# Substitutions in a nanobody against a ThuA-like protein

A phenylalanine on one of the target's helices offers a broad aromatic surface to the CDR2 of a nanobody (VHH). The target is a bacterial ThuA-like domain-containing protein, and the sequence shown may be just one domain of it. All structures and changes in binding described here are computed, and none is confirmed by measurement.

Target sequence: MKIKLLLLTVVLGLNSVFANPSAKKRILVYTKNGKGYVHKNIPFSVEAWKKIGEANNLIVDVSDDPAVMNTENLAKYSCLVFSNTCNDIFDTEEQKQALVDYIHRGGAFVGVHSASDSEKDWPWYAAMVGGKFKRHPAFQPFEIKVINKNHPATSMLGETWKKEDECYYMNEFNPNNQVLLAADMRTVKDSEKEVYPGRTFGDYLPLAWCHEFEGGRVFYTALGHDSKDYVDPVFVQHLTGGLLWALGENSKESHSKKKSKK

Starting nanobody: QVQLQESGGGLVQAGGSLRLSCAASGSTSSIDVMGWYRQAPGKEREFVAAILKSGDSDYADSVKGRFTISRDNAKNTVYLQMNSLKPEDTAVYYCAVFTFRGGPTEYWGQGTQVTVSS

The predicted pose of the binder on its target:
């Protein structure tokens, strides 16, 4: 009957046509900083990303040159990782458009820490990241509530996470964000907390999230100010989980797993 | 599968200096990051300094300008030169190395006591 033929056709067509079992996925770690502050953590973050790639059978390219942001080059990458980028990180409108086109084609994005303080005059970028850095209080320990424990970026955590970091306050928070981690603001020392941004986020300020944006998967974490974070197994597992989620590795059974059998 | 041996701790007067050493042995080919942590009585272990194979390094704010981390990649040995020591530097100092083979893994030394008298 017609239903039986449709089932067989769909199953065979999905499993056989799109496999390329010999090709490794490739990611681009982008570290450009415009004029202003440049985080000392960048070399440590690059080392962590290279090792995450090795552990997960990914090829890792690293660049701080905006010229890599072109359609032909970006087509090589399954994910772009903006690791501690800051300020103006593109030289031309064509480079910005290449990023837009990449996301529209289903490209994945990972943003870490000051990546939310990049391209401050570009509303599309803030919407894509899911927020725009405004300010932080002094570097300090605070409690983080794990909002969604059923996610690769949080599966290594309990109910809470005590972490020493910069607690980033965001403007332009995207309401479609799926919040993963939030600061318990009752544990954050900040003399200006009640004045600006005030009680915009209440007791739980989003620090890490994911969303699907205009065709692409986007993971962002505000954490990671200190170079020591990039050798902390818990933080490295948080980054790894975010990357694997963005790549769809939890749901992509036909690409990587069948490669090892062939 | 990595063993760490610290040396160089001891008692010193405030304003003095000490040099810590830590030699790694065993499966050392995958060591990319070496560092120092410390733990004072009743406190959590805290970061002091770390250094990449490239020589890029970073420090906790409390020790910047006073402590210098270095490494000898051929000997798989990391050093901590501690100058202008203060009583608040009193702690057990731990060597740590970090590998990412099969995911992130950390190895710790047994620690060496540093005591700074006022």
């Amino acid at each position: 009957m017609k239903i039986k033929l449709l089932l067989l056709t769909v199953v065979l067509g999905l499993n056989s046509v799109f496999a390329n079992p010999s090709a490794k996925k490739r990611i681009l770690v982008y570290t450009k900083n415009g004029k202003g502050y440049v985080h000392k953590n960048i070399p440590f973050s690059v080392e962590a990303w290279k090792k995450i790639g090795e552990a997960n059978n990914l090829i890792v390219d690293v660049s701080d040159d905006p010229a890599v942001m072109n359609t032909e080059n970006l087509a090589k990458y399954s994910c772009l990782v903006f690791s501690n980028t800051c300020n103006d990180i593109f030289d031309t409108e064509e480079q910005k458009q290449a990023l837009v086109d990449y996301i529209h084609r289903g490209g994945a994005f990972v943003g870490v820490h000051s990546a939310s303080d990049s391209e401050k005059d570009w509303p599309w970028y803030a919407a894509m990241v899911g927020g725009k850095f405004k300010r932080h209080p002094a570097f300090q320990p605070f409690e983080i509530k794990v909002i969604n424990k059923n996610h690769p970026a949080t599966s290594m955590l309990g109910e809470t996470w005590k972490k020493e970091d910069e607690c980033y306050y965001m403007n332009e928070f995207n309401p479609n964000n799926q919040v993963l981690l939030a600061a318990d603001m009752r544990t954050v020392k900040d003399s200006e907390k009640e004045v600006y941004p005030g009680r915009t986020f209440g007791d739980y300020l989003p620090l890490a999230w994911c969303h699907e944006f205009e065709g692409g998967r986007v993971f962002y974490t505000a954490l990671g100010h200190d170079s020591k974070d990039y050798v902390d197994p818990v933080f490295v597992q948080h980054l790894t989980g975010g990357l694997l989620w963005a790549l769809g590795e939890n749901s992509k059974e036909s690409h990587s797993k069948k490669k090892s059998k062939k | 599968q990595v063993q760490l041996q610290e040396s160089g701790g001891g008692l010193v007067q405030a304003g003095g200096s000490l040099r810590l050493s830590c030699a790694a042995s065993g499966s050392t080919s995958s060591i990319d990051v070496m560092g120092w942590y410390r733990q004072a009585p009743g406190k959590e272990r805290e970061f002091v300094a770390a250094i990449l194979k490239s020589g890029d390094s970073d420090y906790a704010d409390s020790v910047k300008g006073r402590f210098t981390i270095s490494r000898d990649n051929a000997k798989n040995t990391v050093y901590l030169q501690m100058n202008s020591l203060k009583p608040e530097d009193t702690a057990v100092y731990y060597c740590a190395v970090f590998t990412f083979r099969g995911g992130p893994t950390e190895y710790w030394g047994q620690g060496t006591q540093v005591t700074v008298s006022s």

Numbering runs sequentially along each chain, without an antibody scheme. The phenylalanine is target F44, which meets binder A50, L52 and D58. Nearby, CDR1 faces target E47 and K51, while CDR3 lies across target V231, P233 and V236. Each trial modifies the template, the best design so far, and is compared with it.

## Trial 1: D to E at position 32

Computationally, the binder carrying E at position 32 binds comparably to the template. In CDR1, D32 forms a salt bridge with target K51 and packs against both K51 and the like-charged E47. The longer glutamate keeps all of this, suggesting that the extra reach matters little. The template keeps D32.

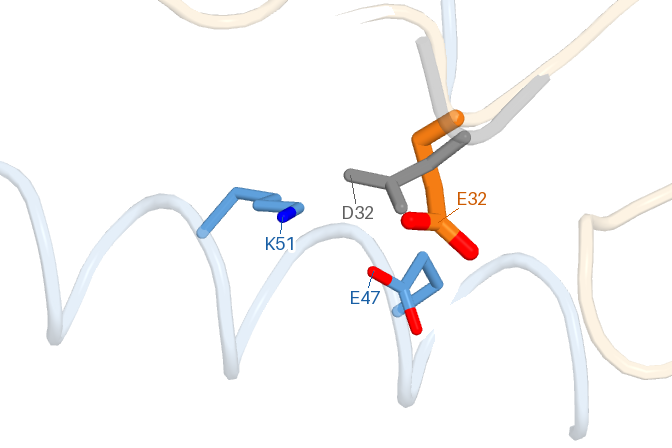
D to E at position 32 beside target E47 and K51, with the old side chain gray, the new one orange and target residues blue. The close-ups each come from a single predicted structure, whose polar contacts are dashed; the description keeps to bonds found in a majority of the models.

## Trial 2: G to V at position 103

Replacing G with V at position 103 is predicted to enhance affinity greatly. This CDR3 glycine only grazes target A55, whereas valine packs against target Q237, and binder P104 gains contact with target V231. The branched side chain may both add buried surface and restrict a flexible loop. V103 joins the template.

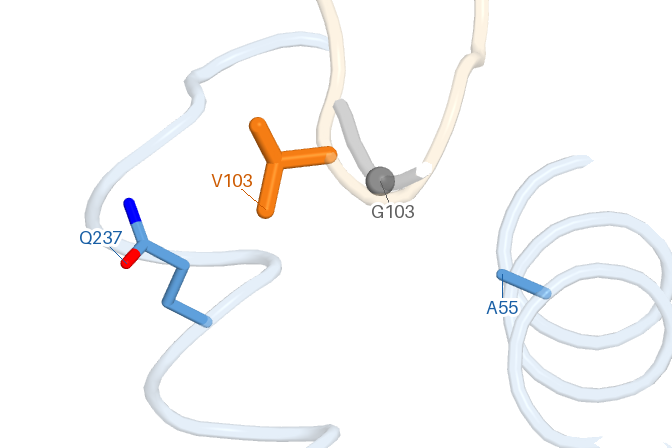
G to V at position 103, with target A55 and Q237.

## Trial 3: D to R at position 32

With R replacing D at position 32, the modelled complex seems far more loosely bound. Aspartate pairs with target K51, but arginine cannot be placed with confidence, so its contacts are unknown. Although a positive charge might suit target E47, losing the salt bridge and facing K51 with a like charge plausibly costs more. D32 stays.

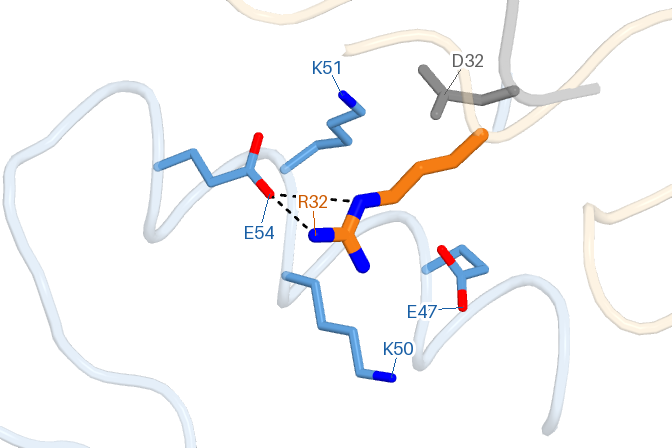
D to R at position 32, with target E47, K50, K51 and E54.

## Trial 4: D to F at position 56

For the variant with F instead of D at position 56, we'd expect binding to be much weaker than the template's. Both CDR2 residues pack on target P43, so the ring finds no new partner. Binder E106 gains contact with target P233, but binder V33, D58 and V103 lose target F44, K40 and Q237, respectively. These scattered changes suggest a shifted fit, which the local contacts do not explain. D56 stays.

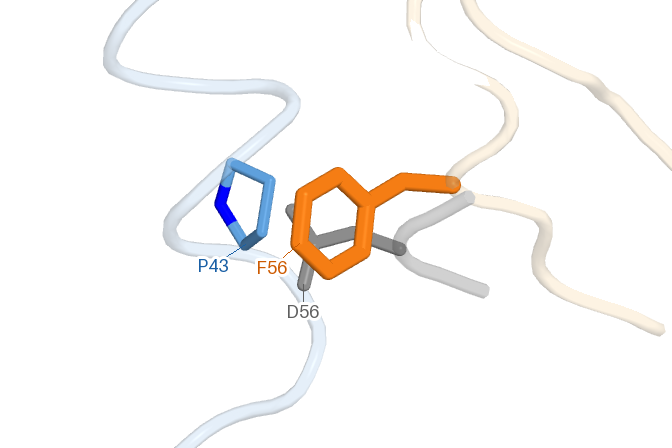
D to F at position 56, with target P43.

## Trial 5: F to Y at position 100 and G to K at position 102

Computationally, the binder carrying Y100 and K102 in CDR3 binds far more favorably than the template. Tyrosine keeps the phenylalanine's packing on target A48, K51 and V236 and adds a hydrogen bond to the backbone of target Y230. G102 only brushes target A55, and K102 has no persistent partner.

Binder F98 gains target D232, P233 and V236, while binder V33, D58 and V103 lose target F44, K40 and Q237. The hydroxyl's new bond is an attractive explanation, but neither substitution is tested alone. Both enter the template.

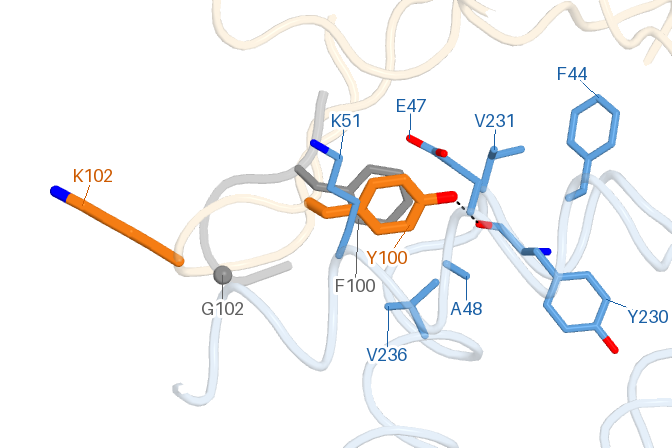
F to Y at position 100 and G to K at position 102, with target residues including A48, K51, Y230 and V236.

## Trial 6: E to R at position 106

Changing E to R at position 106 is predicted to enhance affinity. Both CDR3 residues pack on target P233, but arginine also hydrogen-bonds to the backbone of target V231. Its long side chain can donate to a carbonyl, which glutamate normally cannot, and its charge may better suit the neighborhood of target D232. R106 is carried forward.

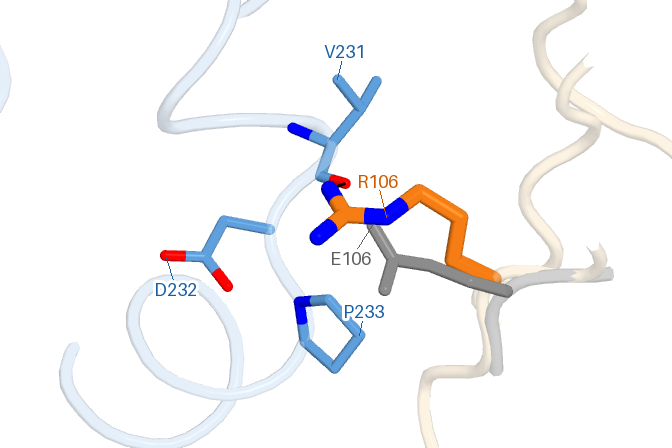
E to R at position 106, with target V231, D232 and P233.

## Trial 7: F to Y at position 98

With Y replacing F at position 98, the modelled complex seems more loosely bound. Either CDR3 ring packs on target V231, D232, P233 and V236, so the contacts do not explain the difference. Possibly the hydroxyl is partly buried without a hydrogen-bond partner. F98 stays.

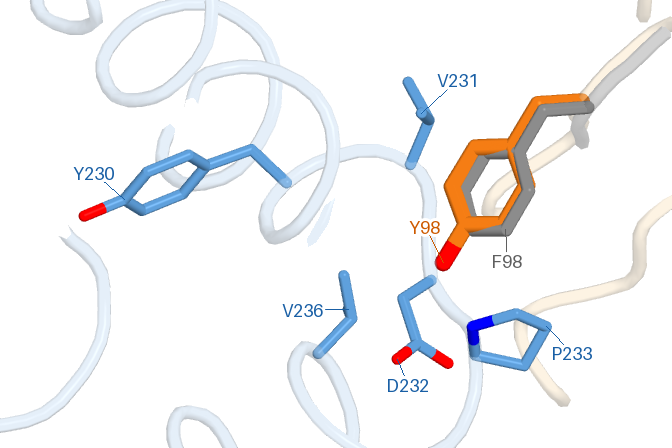
F to Y at position 98, with target Y230, V231, D232, P233 and V236.

## Trial 8: Y to W at position 100

For the variant with W instead of Y at position 100, we'd expect weaker binding than the template's. Tryptophan retains target A48, K51 and V236 and reaches I52, while binder D32 gains packing on target E47. However, the hydrogen bond to target Y230 disappears, and the added packing apparently does not compensate. Y100 stays.

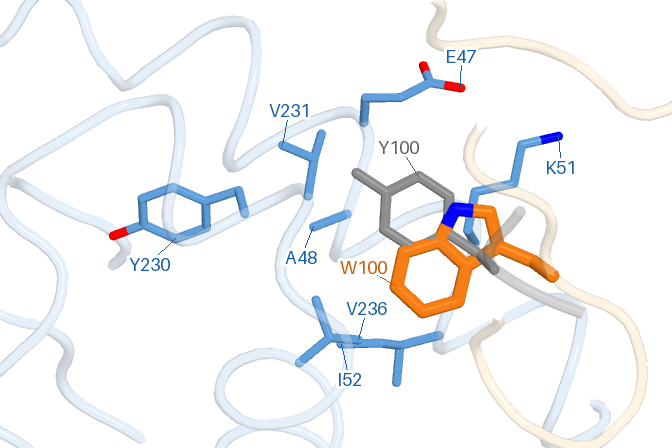
Y to W at position 100, with target residues including A48, K51, I52, Y230 and V236.

## Trial 9: A to I at position 50 and S to L at position 57

Computationally, the binder carrying I50 and L57 in CDR2 binds less favorably than the template. A50 packs only on target F44, while isoleucine also reaches S227 and V231. The backbone of S57 hydrogen-bonds to target K40, but L57 loses that bond and only skims F44. The larger side chains may crowd the loop, though their effects cannot be separated. Neither is kept.

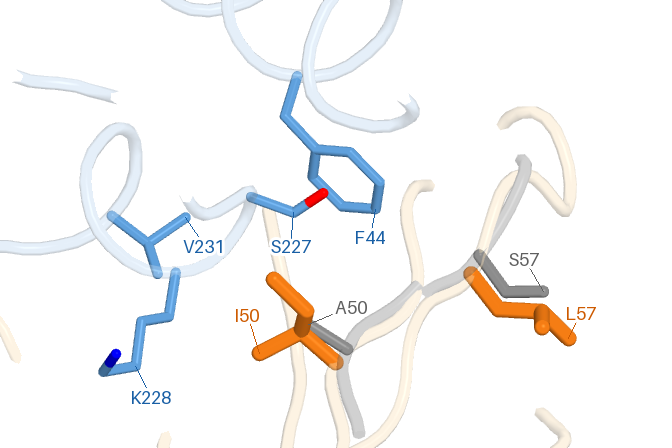
A to I at position 50 and S to L at position 57, with target F44, S227, K228 and V231.

## Trial 10: S to G at position 57

Replacing S with G at position 57 is predicted to preserve affinity. Like leucine, glycine loses the backbone hydrogen bond to target K40 and makes only glancing contact with F44. That bond thus appears dispensable, and its loss alone is unlikely to explain trial 9. The template keeps S57.

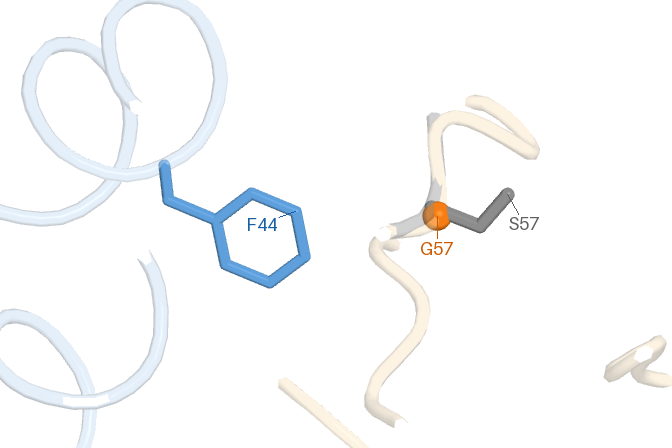
S to G at position 57, with target F44.

## Trial 11: S to P at position 57 and F to I at position 98

With P57 and I98, the modelled complex seems far more loosely bound. Proline also gives up the bond to target K40 and scarcely meets F44. Isoleucine keeps target V231 and P233 but loses the phenylalanine's contacts with D232 and V236. Reduced CDR3 packing and a constrained CDR2 backbone could both contribute. The template is unchanged.

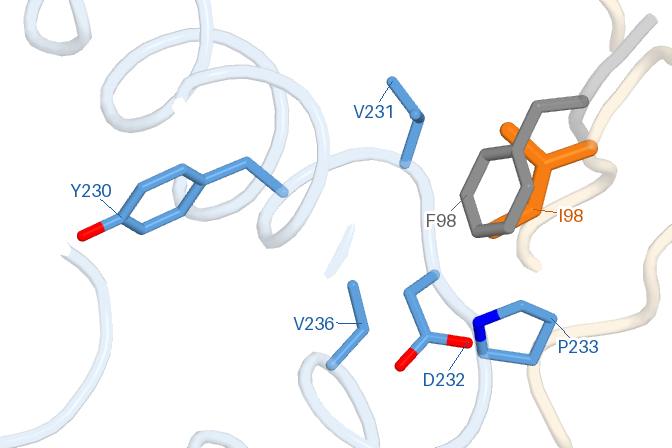
F to I at position 98, with target Y230, V231, D232, P233 and V236.

## Trial 12: P to V at position 104 and R to L at position 106

For the variant with V104 and L106, we'd expect binding to be much weaker than the template's. Valine keeps the proline's contacts with target P233 and V236 but loses Q237. Leucine lacks the arginine's hydrogen bond to target V231 and hardly reaches P233, and binder F98 loses target D232. Losing a rigid residue and a polar anchor together may loosen CDR3. Neither substitution is kept.

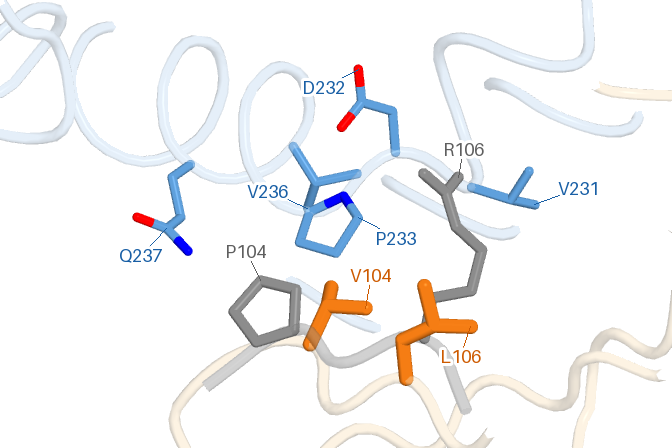
P to V at position 104 and R to L at position 106, with target V231, D232, P233, V236 and Q237.

## Trial 13: D to L at position 58 and P to A at position 104

Computationally, the binder carrying L58 and A104 binds far less favorably than the template. In CDR2, D58 packs on target K40, F44 and S227 and hydrogen-bonds to S227, despite lying near the like-charged D226. Leucine removes that repulsion and reaches K228, but loses K40 and the hydrogen bond. A104 keeps target P233 and V236 and trades packing on Q237 for a backbone hydrogen bond.

Binder A50 and L52 also lose target F44 and P43, respectively, and binder D32 moves away from target E47. Either substitution could drive this apparent shift, and neither is kept.

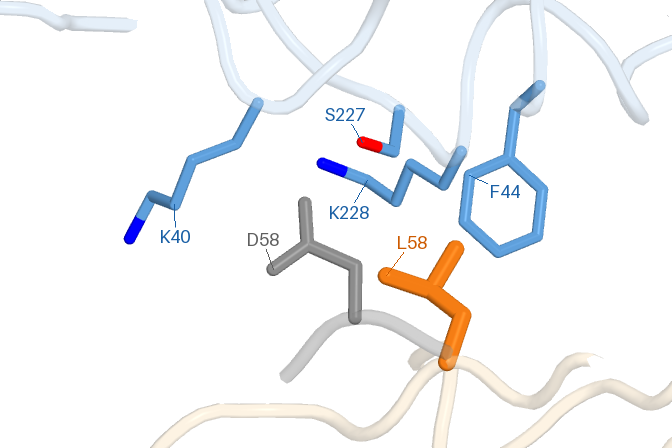
D to L at position 58, with target K40, F44, S227 and K228.

## Trial 14: D to S at position 58 and F to I at position 98

Together, S58 and I98 are predicted to reduce affinity. Of the aspartate's partners, serine retains only target F44, escaping D226 but losing K40 and S227. Isoleucine again loses target D232 and V236. The predicted drop is smaller than in trial 11, which shares I98, suggesting that P57 is the costlier companion. The template is unchanged.

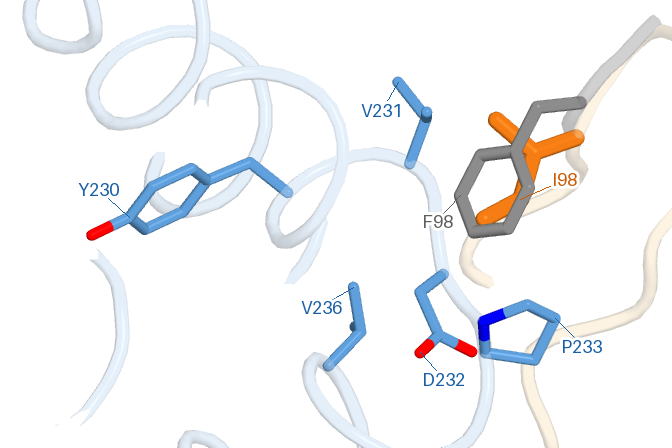
F to I at position 98, with target Y230, V231, D232, P233 and V236.

## The resulting design

The best design is the template from trial 6, carrying Y100, K102, V103 and R106, all in CDR3. It is predicted to bind far more strongly than the starting nanobody, and its interface is modelled with confidence.

Final nanobody: QVQLQESGGGLVQAGGSLRLSCAASGSTSSIDVMGWYRQAPGKEREFVAAILKSGDSDYADSVKGRFTISRDNAKNTVYLQMNSLKPEDTAVYYCAVFTYRKVPTRYWGQGTQVTVSS

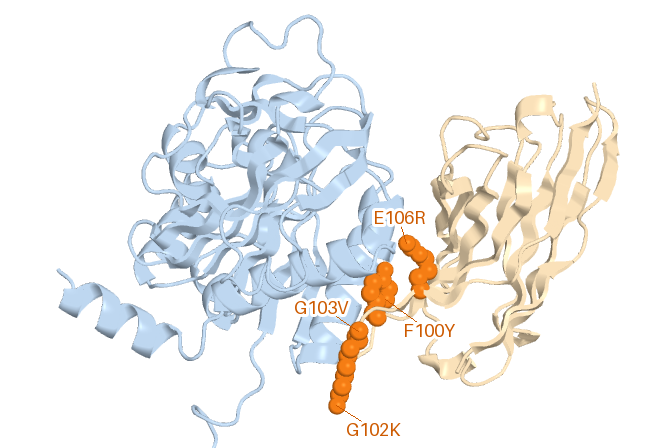
The whole final complex, with the target pale blue, the binder pale orange and side chains that differ from the start as orange spheres.

## What this target wants from a binder

The predictions favor a CDR3 that covers target V231, P233 and V236 while hydrogen-bonding to the adjacent backbone. That means a plain aromatic ring at binder position 98, tyrosine at 100 for target Y230, and arginine at 106 for target V231. Valine is preferred over glycine at 103, although its contact with target Q237 does not persist. P104 appears worth keeping, but it is only replaced alongside other substitutions, and the contribution of K102 is unresolved.

Elsewhere, the predictions favor an acidic residue at binder position 32, facing target K51. Around target P43 and F44, they support retaining binder A50, L52, D56 and D58, with serine or glycine at 57. L52 is untested, and the evidence for A50 and D58 comes from paired substitutions.

The computed results argue against arginine at 32, phenylalanine at 56, tyrosine at 98 and tryptophan at 100, and less directly against isoleucine at 98 and proline at 57. At this site, a larger side chain that touches more of the target is not reliably predicted to bind better.